# Mutating a minibinder against a PKD domain-containing protein

The target is a PKD domain-containing protein from Tetrasphaera jenkinsii.

Target sequence: MAMITDAFHKTPLAAPQLTMQPPGGKTLVTLPNFFQVSWPDRGVLPGELDTLSAADWFGMNITLKPELNSITYSFGDGSTVGPTLNLGGPYPSGDITKTFDEAGEFQVSADAVYTGWVSIDGSEWIEIPGTVAIAGTPERVSVKTARNSLYLS

Starting binder sequence: MKEEIEELLKEIKEANPDINVRLEEEFEDEDDEELREGNQAGVIDALKIILEEGKEGDLKEVIKKRSKEADSPESRFGFDEIFEELEKQQ

Computed backbone of the complex, before any changes:
């Protein structure tokens, strides 16, 4: 188990990518922004099987299966959402939303925690002890003001 | 888009002199164009409702329905913000 745990920790697990609506990294004070996790074309994705070389494992067929344990969203103002399995979604129905109370520059990110499972020569899945934390790439968000109102006089 | 907003405001003022609109924006044309245009589309939709529906009838339900029909969060924000102060007065 110790060698398998080490192999899992060395697995190039996919880092989450965070996208926002409005696009382009720009938004307004008090505007509800919508965030969504997407996965890159690189690395081992959640649920993707990773079979190790039998030559490196004494002829055994070792298959690893990473499982997403949680995402934590950080919005750069000290606020967070998570741990959660909610990957968010687009406007209007996405569940991961954030409003900013002040104009400024903020770094937003999503960080993943993975657990893993192992199968040895087609065995039933055995849980690998521990977790692996994978930081997502931060994205810059510029928050501006626009204030429009209609009133009766 | 700014020209369209100005024309709509003239029409609204002619039809309802008691109505005033305040626009305060920090948009820079080169860097913020997508955000600005999306937001202004919502503002335009709101101003058109004011011209078409007037202030009588079940305006509150029309506004609520049209807010949900906005196609982006920046346009919905622009739409909703126009009516925020009016809702407080009524």
């Amino acid at each position: 188990m110790a060698m398998i745990t080490d192999a899992f920790h060395k697995t190039p697990l996919a880092a989450p990518q965070l996208t926002m609506q409005p696009p382009g990294g720009k938004t307004l004070v008090t505007l509800p922004n919508f965030f969504q996790v997407s996965w890159p074309d690189r690395g081992v994705l959640p649920g993707e099987l990773d079979t190790l070389s039998a030559a490196d494992w004494f002829g055994m067929n070792i298959t690893l299966k990473p499982e997403l344990n949680s995402i934590t969203y950080s919005f750069g103002d000290g606020s967070t959402v998570g741990p959660t399995l909610n990957l968010g979604g687009p406007y209007p129905s996405g569940d991961i939303t954030k409003t900013f109370d002040e104009a400024g520059e903020f770094q937003v990110s999503a960080d993943a925690v993975y657990t893993g499972w192992v199968s040895i020569d087609g065995s039933e899945w055995i849980e690998i002890p521990g977790t692996v934390a994978i930081a997502g790439t931060p994205e810059r968000v510029s928050v501006k003001t626009a204030r429009n109102s209609l009133y009766l006089s | 888009m700014k020209e369209e907003i100005e024309e709509l405001l003239k029409e609204i003022k002619e039809a309802n002199p008691d109505i005033n609109v305040r626009l305060e924006e920090e948009f820079e044309d080169e860097d913020d164009e997508e955000l600005r245009e999306g937001n202004q589309a919502g503002v335009i939709d709101a101003l058109k409702i004011i011209l078409e529906e007037g202030k009588e009838g079940d305006l509150k339900e029309v506004i609520k329905k049209r807010s949900k029909e906005a196609d982006s969060p920046e346009s919905r924000f622009g739409f909703d913000e126009i009516f925020e102060e009016l809702e407080k007065q009524q």

All structures and outcomes here are computed predictions, untested by experiment.

## 1. What does E85->D do to the starting binder?

It is expected to help, and the mutant becomes the incumbent. E85, in the binder's fourth helix, rests against target S149. The shorter aspartate forms a salt bridge with target R147, touches target L150 and hydrogen-bonds to its backbone. These gains seem to outweigh losses elsewhere: binder D32's salt bridge to target K26 and binder E81's packing against target N148.

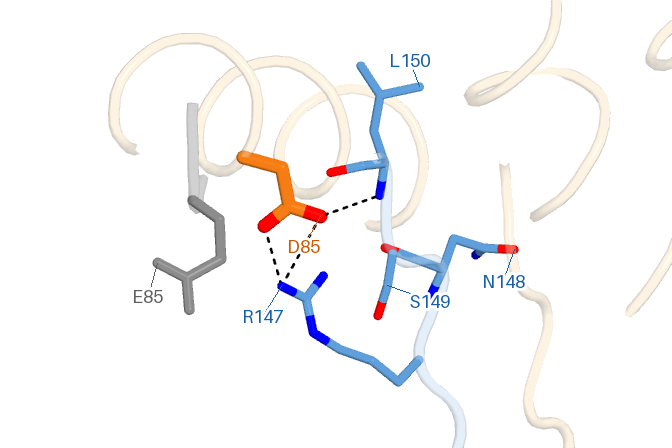
E85->D with target R147, N148, S149 and L150, showing the old side chain in gray, the new in orange and the target in blue. Throughout, dashed lines are the polar contacts of just the one model drawn; the discussion ignores those that don't recur across predictions.

## 2. How does E24->D fare?

No real change is expected, so the incumbent stays. Binder E24 lies in a strand and pairs with target S149, backbone to backbone. Aspartate keeps that pairing and trades a hydrogen bond to target Y151 for simple contact, suggesting that this bond is dispensable.

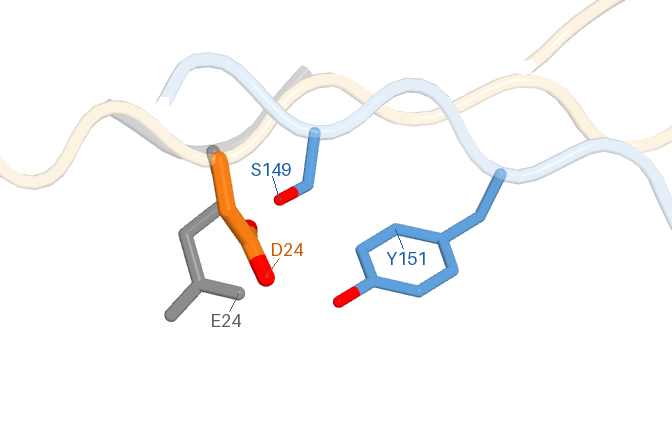
E24->D with target S149 and Y151.

## 3. What comes of I82->F?

This mutation is expected to hurt badly and is dropped. I82, in the binder's fourth helix, lies against target L150. With phenylalanine, no reliable complex is predicted. The ring is also hydrophobic, so its bulk or shape is the likelier problem.

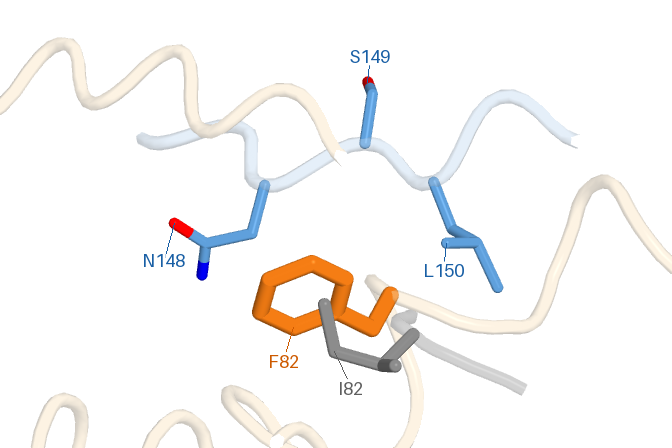
I82->F with target N148, S149 and L150.

## 4. What about F77->L with I82->E?

The pair is expected to hurt greatly, and neither mutation is kept. From the fourth helix, binder F77 covers target L28, T30 and L31, while binder I82 meets target L150. The mutant has no dependable placement on the target. Leucine may cover too little, or glutamate may bring charge into a greasy contact, but the effects cannot be separated.

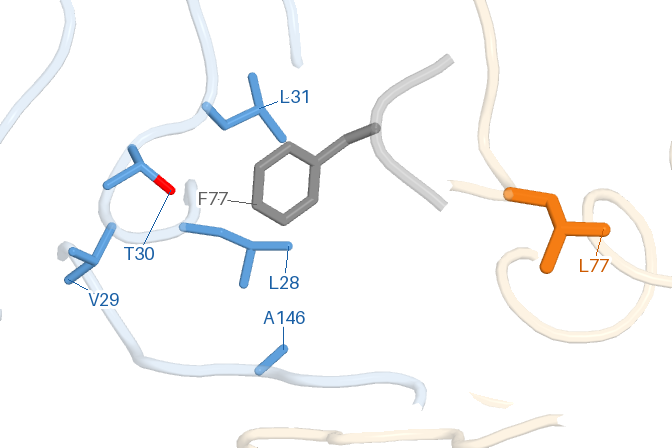
F77->L with target L28, V29, T30, L31 and A146, the mutant laid onto the earlier design's pose.

## 5. How do L35->M and E74->R perform together?

They are expected to hurt severely, so the incumbent stands. L35, in the binder's second helix, nestles against target P22, K26, T27 and L28, and binder E74 in the fourth helix also touches P22. The mutant's docking is uncertain. Either the more flexible methionine or the charge reversal could be responsible.

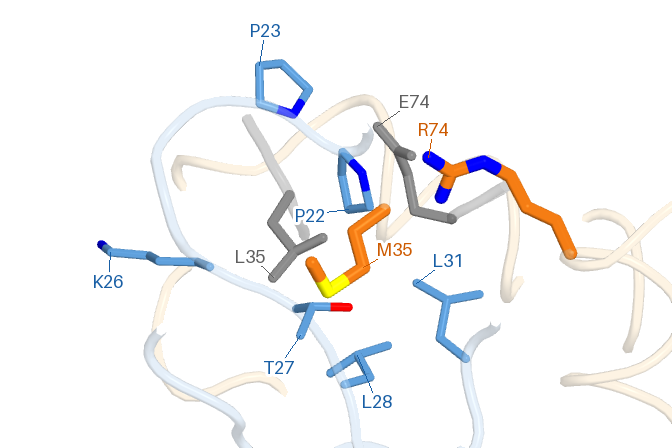
L35->M and E74->R with target P22, P23, K26, T27, L28 and L31.

## 6. What follows from L35->A?

It is expected to hurt a great deal and is set aside. Alanine leaves only a methyl group where the binder's leucine reached target P22, K26, T27 and L28, and no convincing complex emerges. This patch probably needs a side chain that fills it closely.

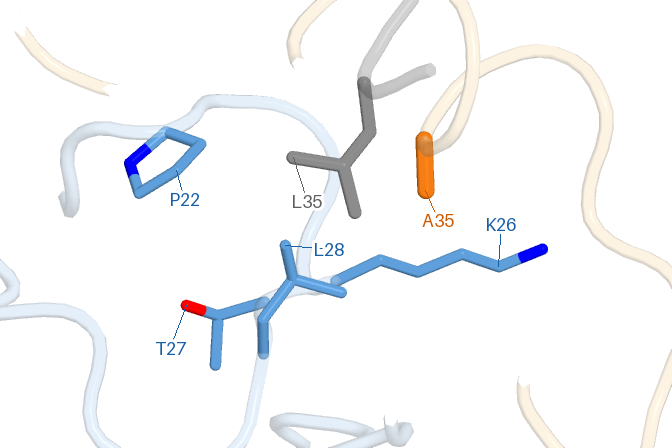
L35->A with target P22, K26, T27 and L28, the mutant laid onto the earlier design's pose.

## 7. Where does A70->L leave the design?

It is expected to make little difference and is not adopted. This binder loop position hydrogen-bonds to target Y91 through its backbone, which leucine does as readily as alanine. The larger side chain finds no new partner.

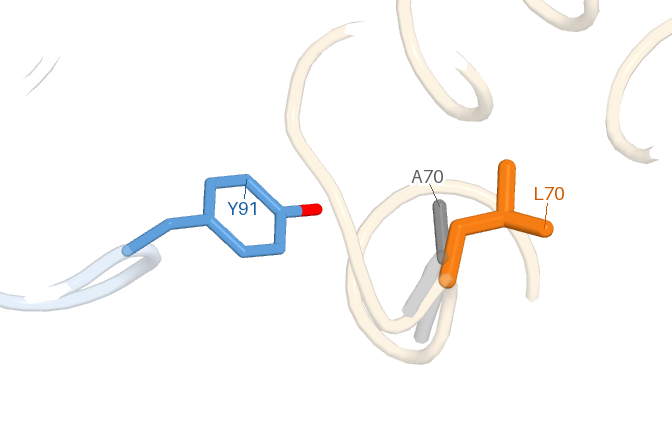
A70->L with target Y91.

## 8. What is the effect of L35->I with D85->Y?

This mutant is expected to hurt heavily and is discarded. Isoleucine branches closer to the backbone than leucine, changing the shape offered to target P22, K26, T27 and L28. Tyrosine removes the charge that binder D85 pairs with target R147. Either could explain why the binder can no longer be placed reliably.

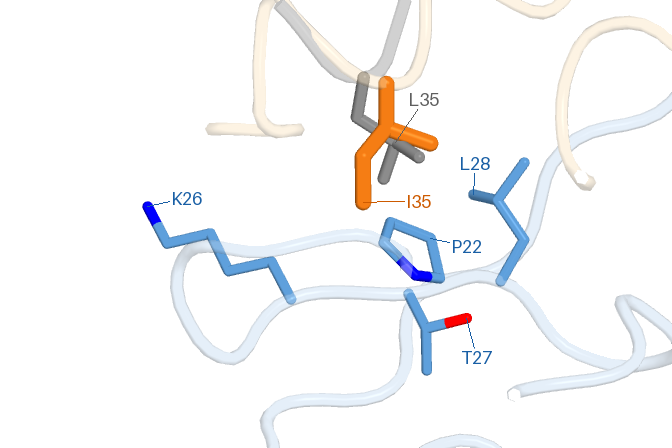
L35->I with target P22, K26, T27 and L28.

## 9. And E26->I with L35->I?

Together they are expected to hurt badly, and the incumbent remains. Binder E26 is a strand residue whose backbone pairs with that of target R147, a bond isoleucine could in principle keep. Yet the predicted complex is unreliable. Suspicion falls on the altered fit of binder position 35 against the target's P22 and L28 patch, though L35->I has not been tried alone.

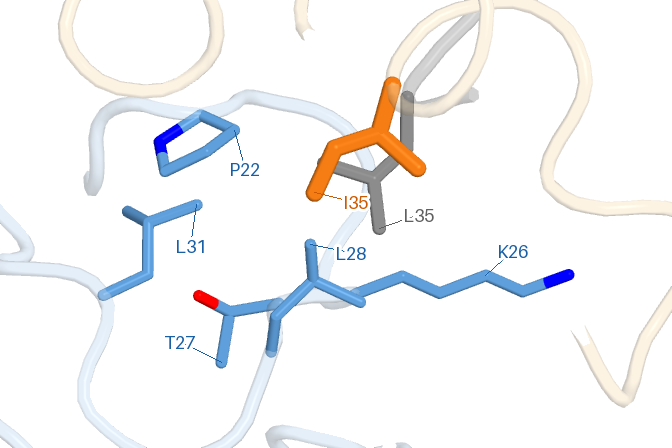
L35->I with target P22, K26, T27, L28 and L31.

## 10. What happens with Q89->N?

The expected effect is neutral, and the mutation is not kept. Near the end of the binder's last helix, Q89 hydrogen-bonds to the backbone of target L150 and L152 and touches target Y151. The shorter asparagine only leans on L152, so those bonds appear to contribute little.

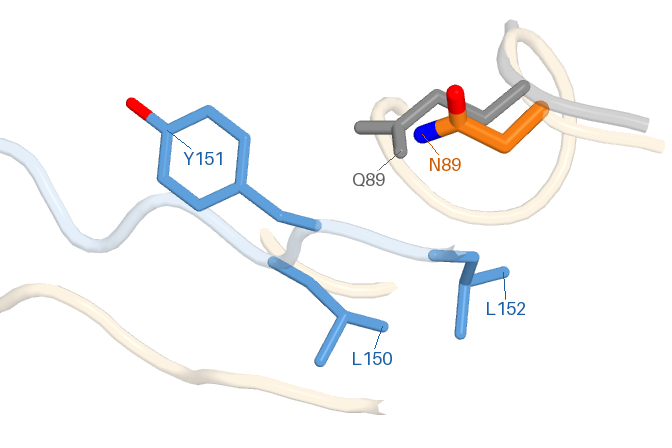
Q89->N with target L150, Y151 and L152.

## 11. How does F77->N with K88->D turn out?

The combination is expected to hurt, and the incumbent holds. At binder position 77, asparagine hydrogen-bonds to target T30 and still touches target L31, but loses target L28. K88->D removes a positive charge near target R147 without making a lasting contact.

Elsewhere, binder E81 swaps its salt bridge with R147 for a backbone hydrogen bond, and binder E28 stops packing against target T145. Lost hydrophobic cover is a plausible cause, but neither mutation is isolated.

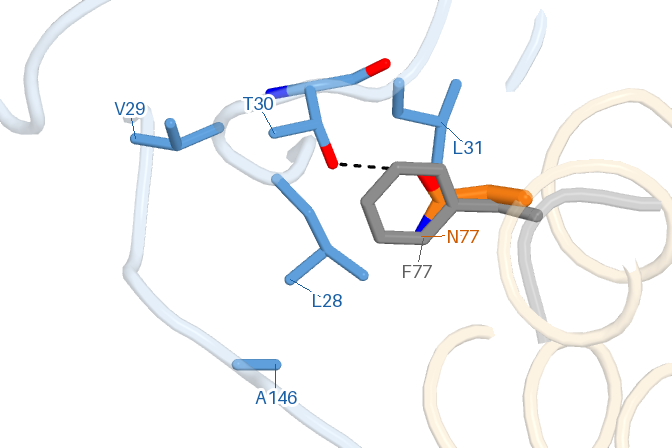
F77->N with target L28, V29, T30, L31 and A146.

## 12. What do E56->S and I63->L bring?

They are expected to help, and both are carried into the new incumbent. Position 56 is in a binder loop and position 63 in its third helix. Neither holds a steady contact with the target before or after, so contacts do not explain the gain. An effect on the binder's own fold is possible, from either mutation or both.

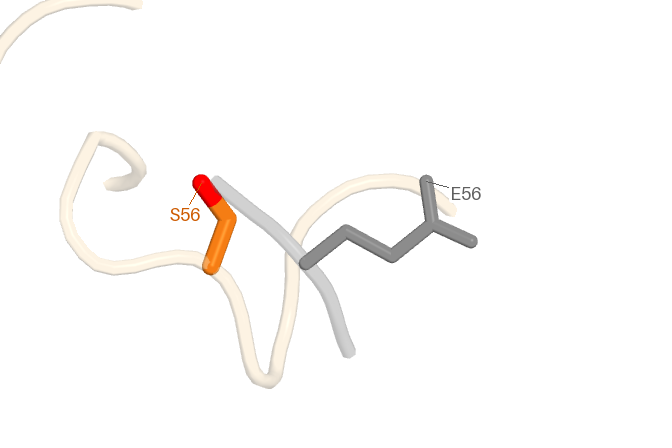
E56->S, with no target residue close enough to be drawn.

## 13. What does E74->K do?

It is expected to hurt sharply and is rejected. Binder E74 touches target P22, and with lysine the predicted docking becomes unreliable. A positive charge may be unwelcome here, perhaps because target K26 is nearby. That would also fit the earlier mutant containing E74->R.

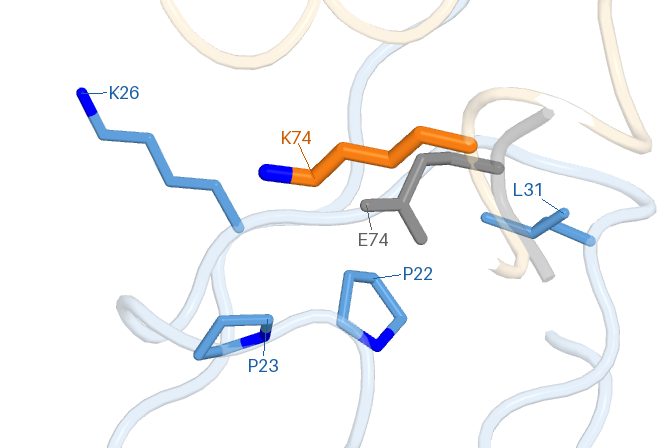
E74->K with target P22, P23, K26 and L31.

## 14. How does L35->A fare in the present incumbent?

Once more it is expected to hurt greatly, and leucine stays. With the side chain that met target P22, K26, T27 and L28 cut short, no trustworthy arrangement is found. The binder's S56 and L63 evidently do not compensate.

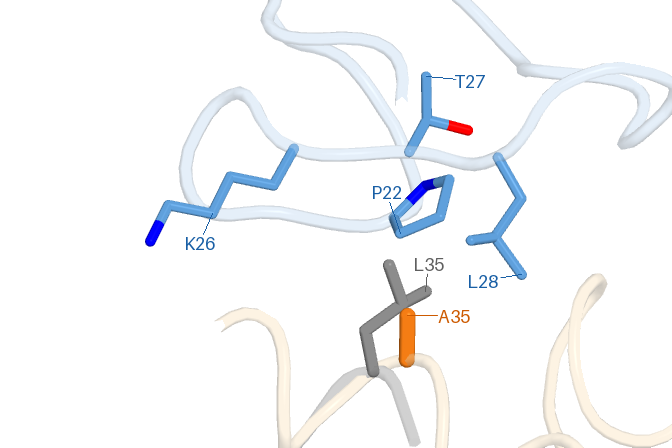
L35->A with target P22, K26, T27 and L28.

## 15. What results from E81->L?

This mutant is expected to hurt badly and is not retained. From the binder's fourth helix, E81 forms a salt bridge with target R147 and hydrogen-bonds to the side chain and backbone of target N148. Leucine can do neither and only grazes target A146 and N148.

The binder's strand also slips by two residues. Its N20 pairs with target Y151 instead of S153, its V21 meets target L150 instead of L152, and its R22 pairs with target S149 instead of Y151. The glutamate may therefore help hold the strands in register.

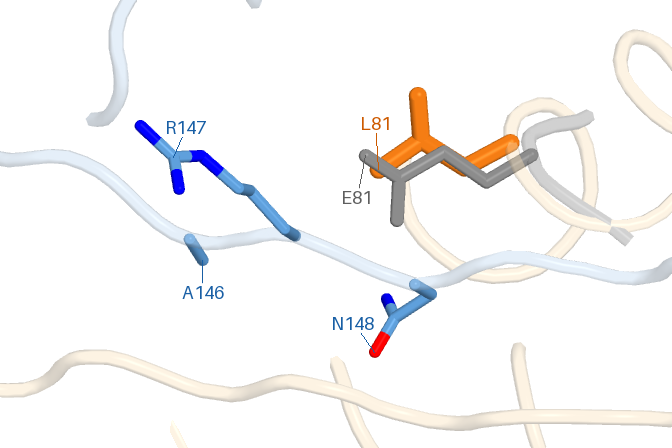
E81->L with target A146, R147 and N148.

## 16. What about N20->E?

It is expected neither to help nor to hurt, leaving the incumbent in place. This binder strand residue pairs with target S153 through backbone atoms. Glutamate preserves the bond, which probably explains why the new charge matters so little.

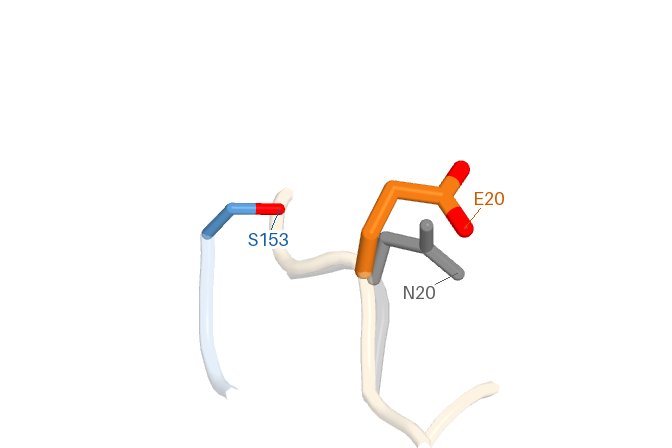
N20->E with target S153.

## 17. How do P73->F and F77->L work out?

The two are expected to hurt severely and are dropped. In the binder's fourth helix, P73 fits among target Q21, P22, F34 and Y91, while F77 covers target L28, T30 and L31. The mutant yields no credible complex. A large ring may crowd the proline's site, or leucine may underfill its own, and the blame cannot be divided.

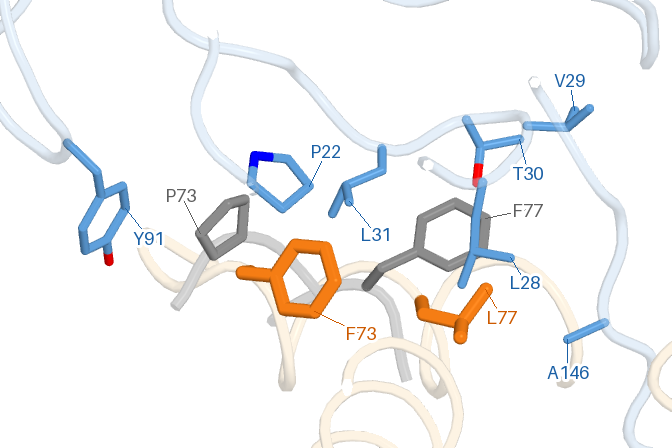
P73->F and F77->L with target P22, L28, V29, T30, L31, Y91 and A146.

## 18. What comes of F27->N with L86->E?

The pair is expected to hurt a great deal, so the incumbent is unchanged. F27, on the binder's strand, lies against target L28 and A146, while L86 in its last helix only brushes target L152. Both become polar, and the docking is left in doubt. Losing the ring's hydrophobic contact could explain this, as could disturbing the binder's own packing.

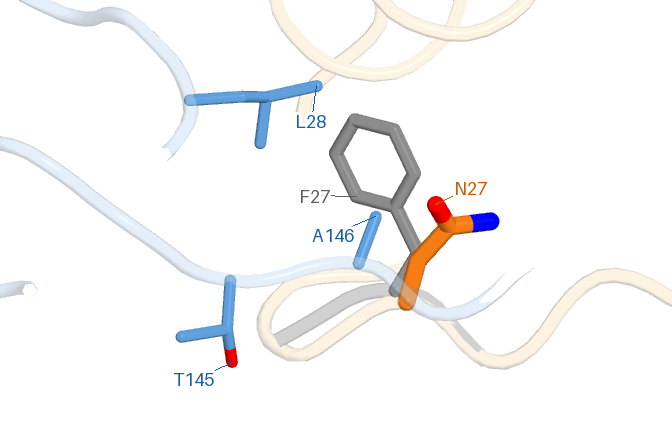
F27->N with target L28, T145 and A146.

## The resulting design and what the target wants

The best design is mutant 12, carrying E85->D, E56->S and I63->L. It is predicted to be far better than the start, with a confidently modelled interface.

Final binder sequence: MKEEIEELLKEIKEANPDINVRLEEEFEDEDDEELREGNQAGVIDALKIILEEGKSGDLKEVLKKRSKEADSPESRFGFDEIFEDLEKQQ

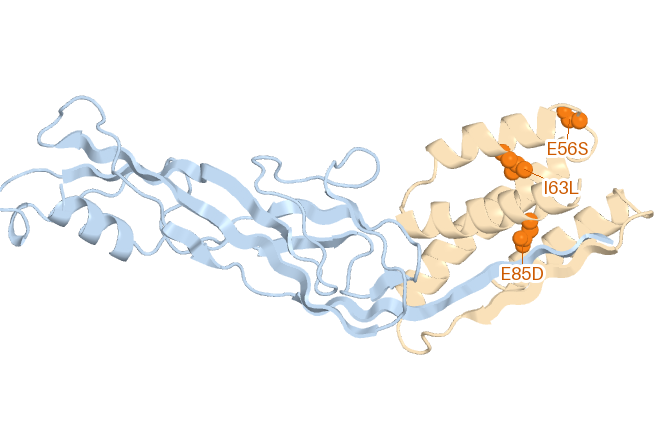
The whole final complex, with the target in pale blue, the binder in pale orange and side chains that differ from the start as orange spheres.

The predictions favor a binder strand, from N20 to E28, that pairs in register with the target's T145 to S153 stretch. Beside it, they favor acidic binder side chains facing target R147: glutamate at 81, which also bonds to target N148, and the shorter aspartate at 85.

They also favor closely fitted hydrophobic side chains on the binder: leucine at 35 against target P22 and L28, and isoleucine at 82 against target L150. Binder F27, P73 and F77 look worth keeping too, although they were changed only in pairs.

The predictions argue against shrinking binder position 35, putting phenylalanine at 82, placing a positive charge at 74 or replacing the acid at 81 with leucine. Binder positions 20, 24, 70 and 89 tolerate the substitutions tried, and S56 with L63 is favored as a pair despite making no steady contact with the target.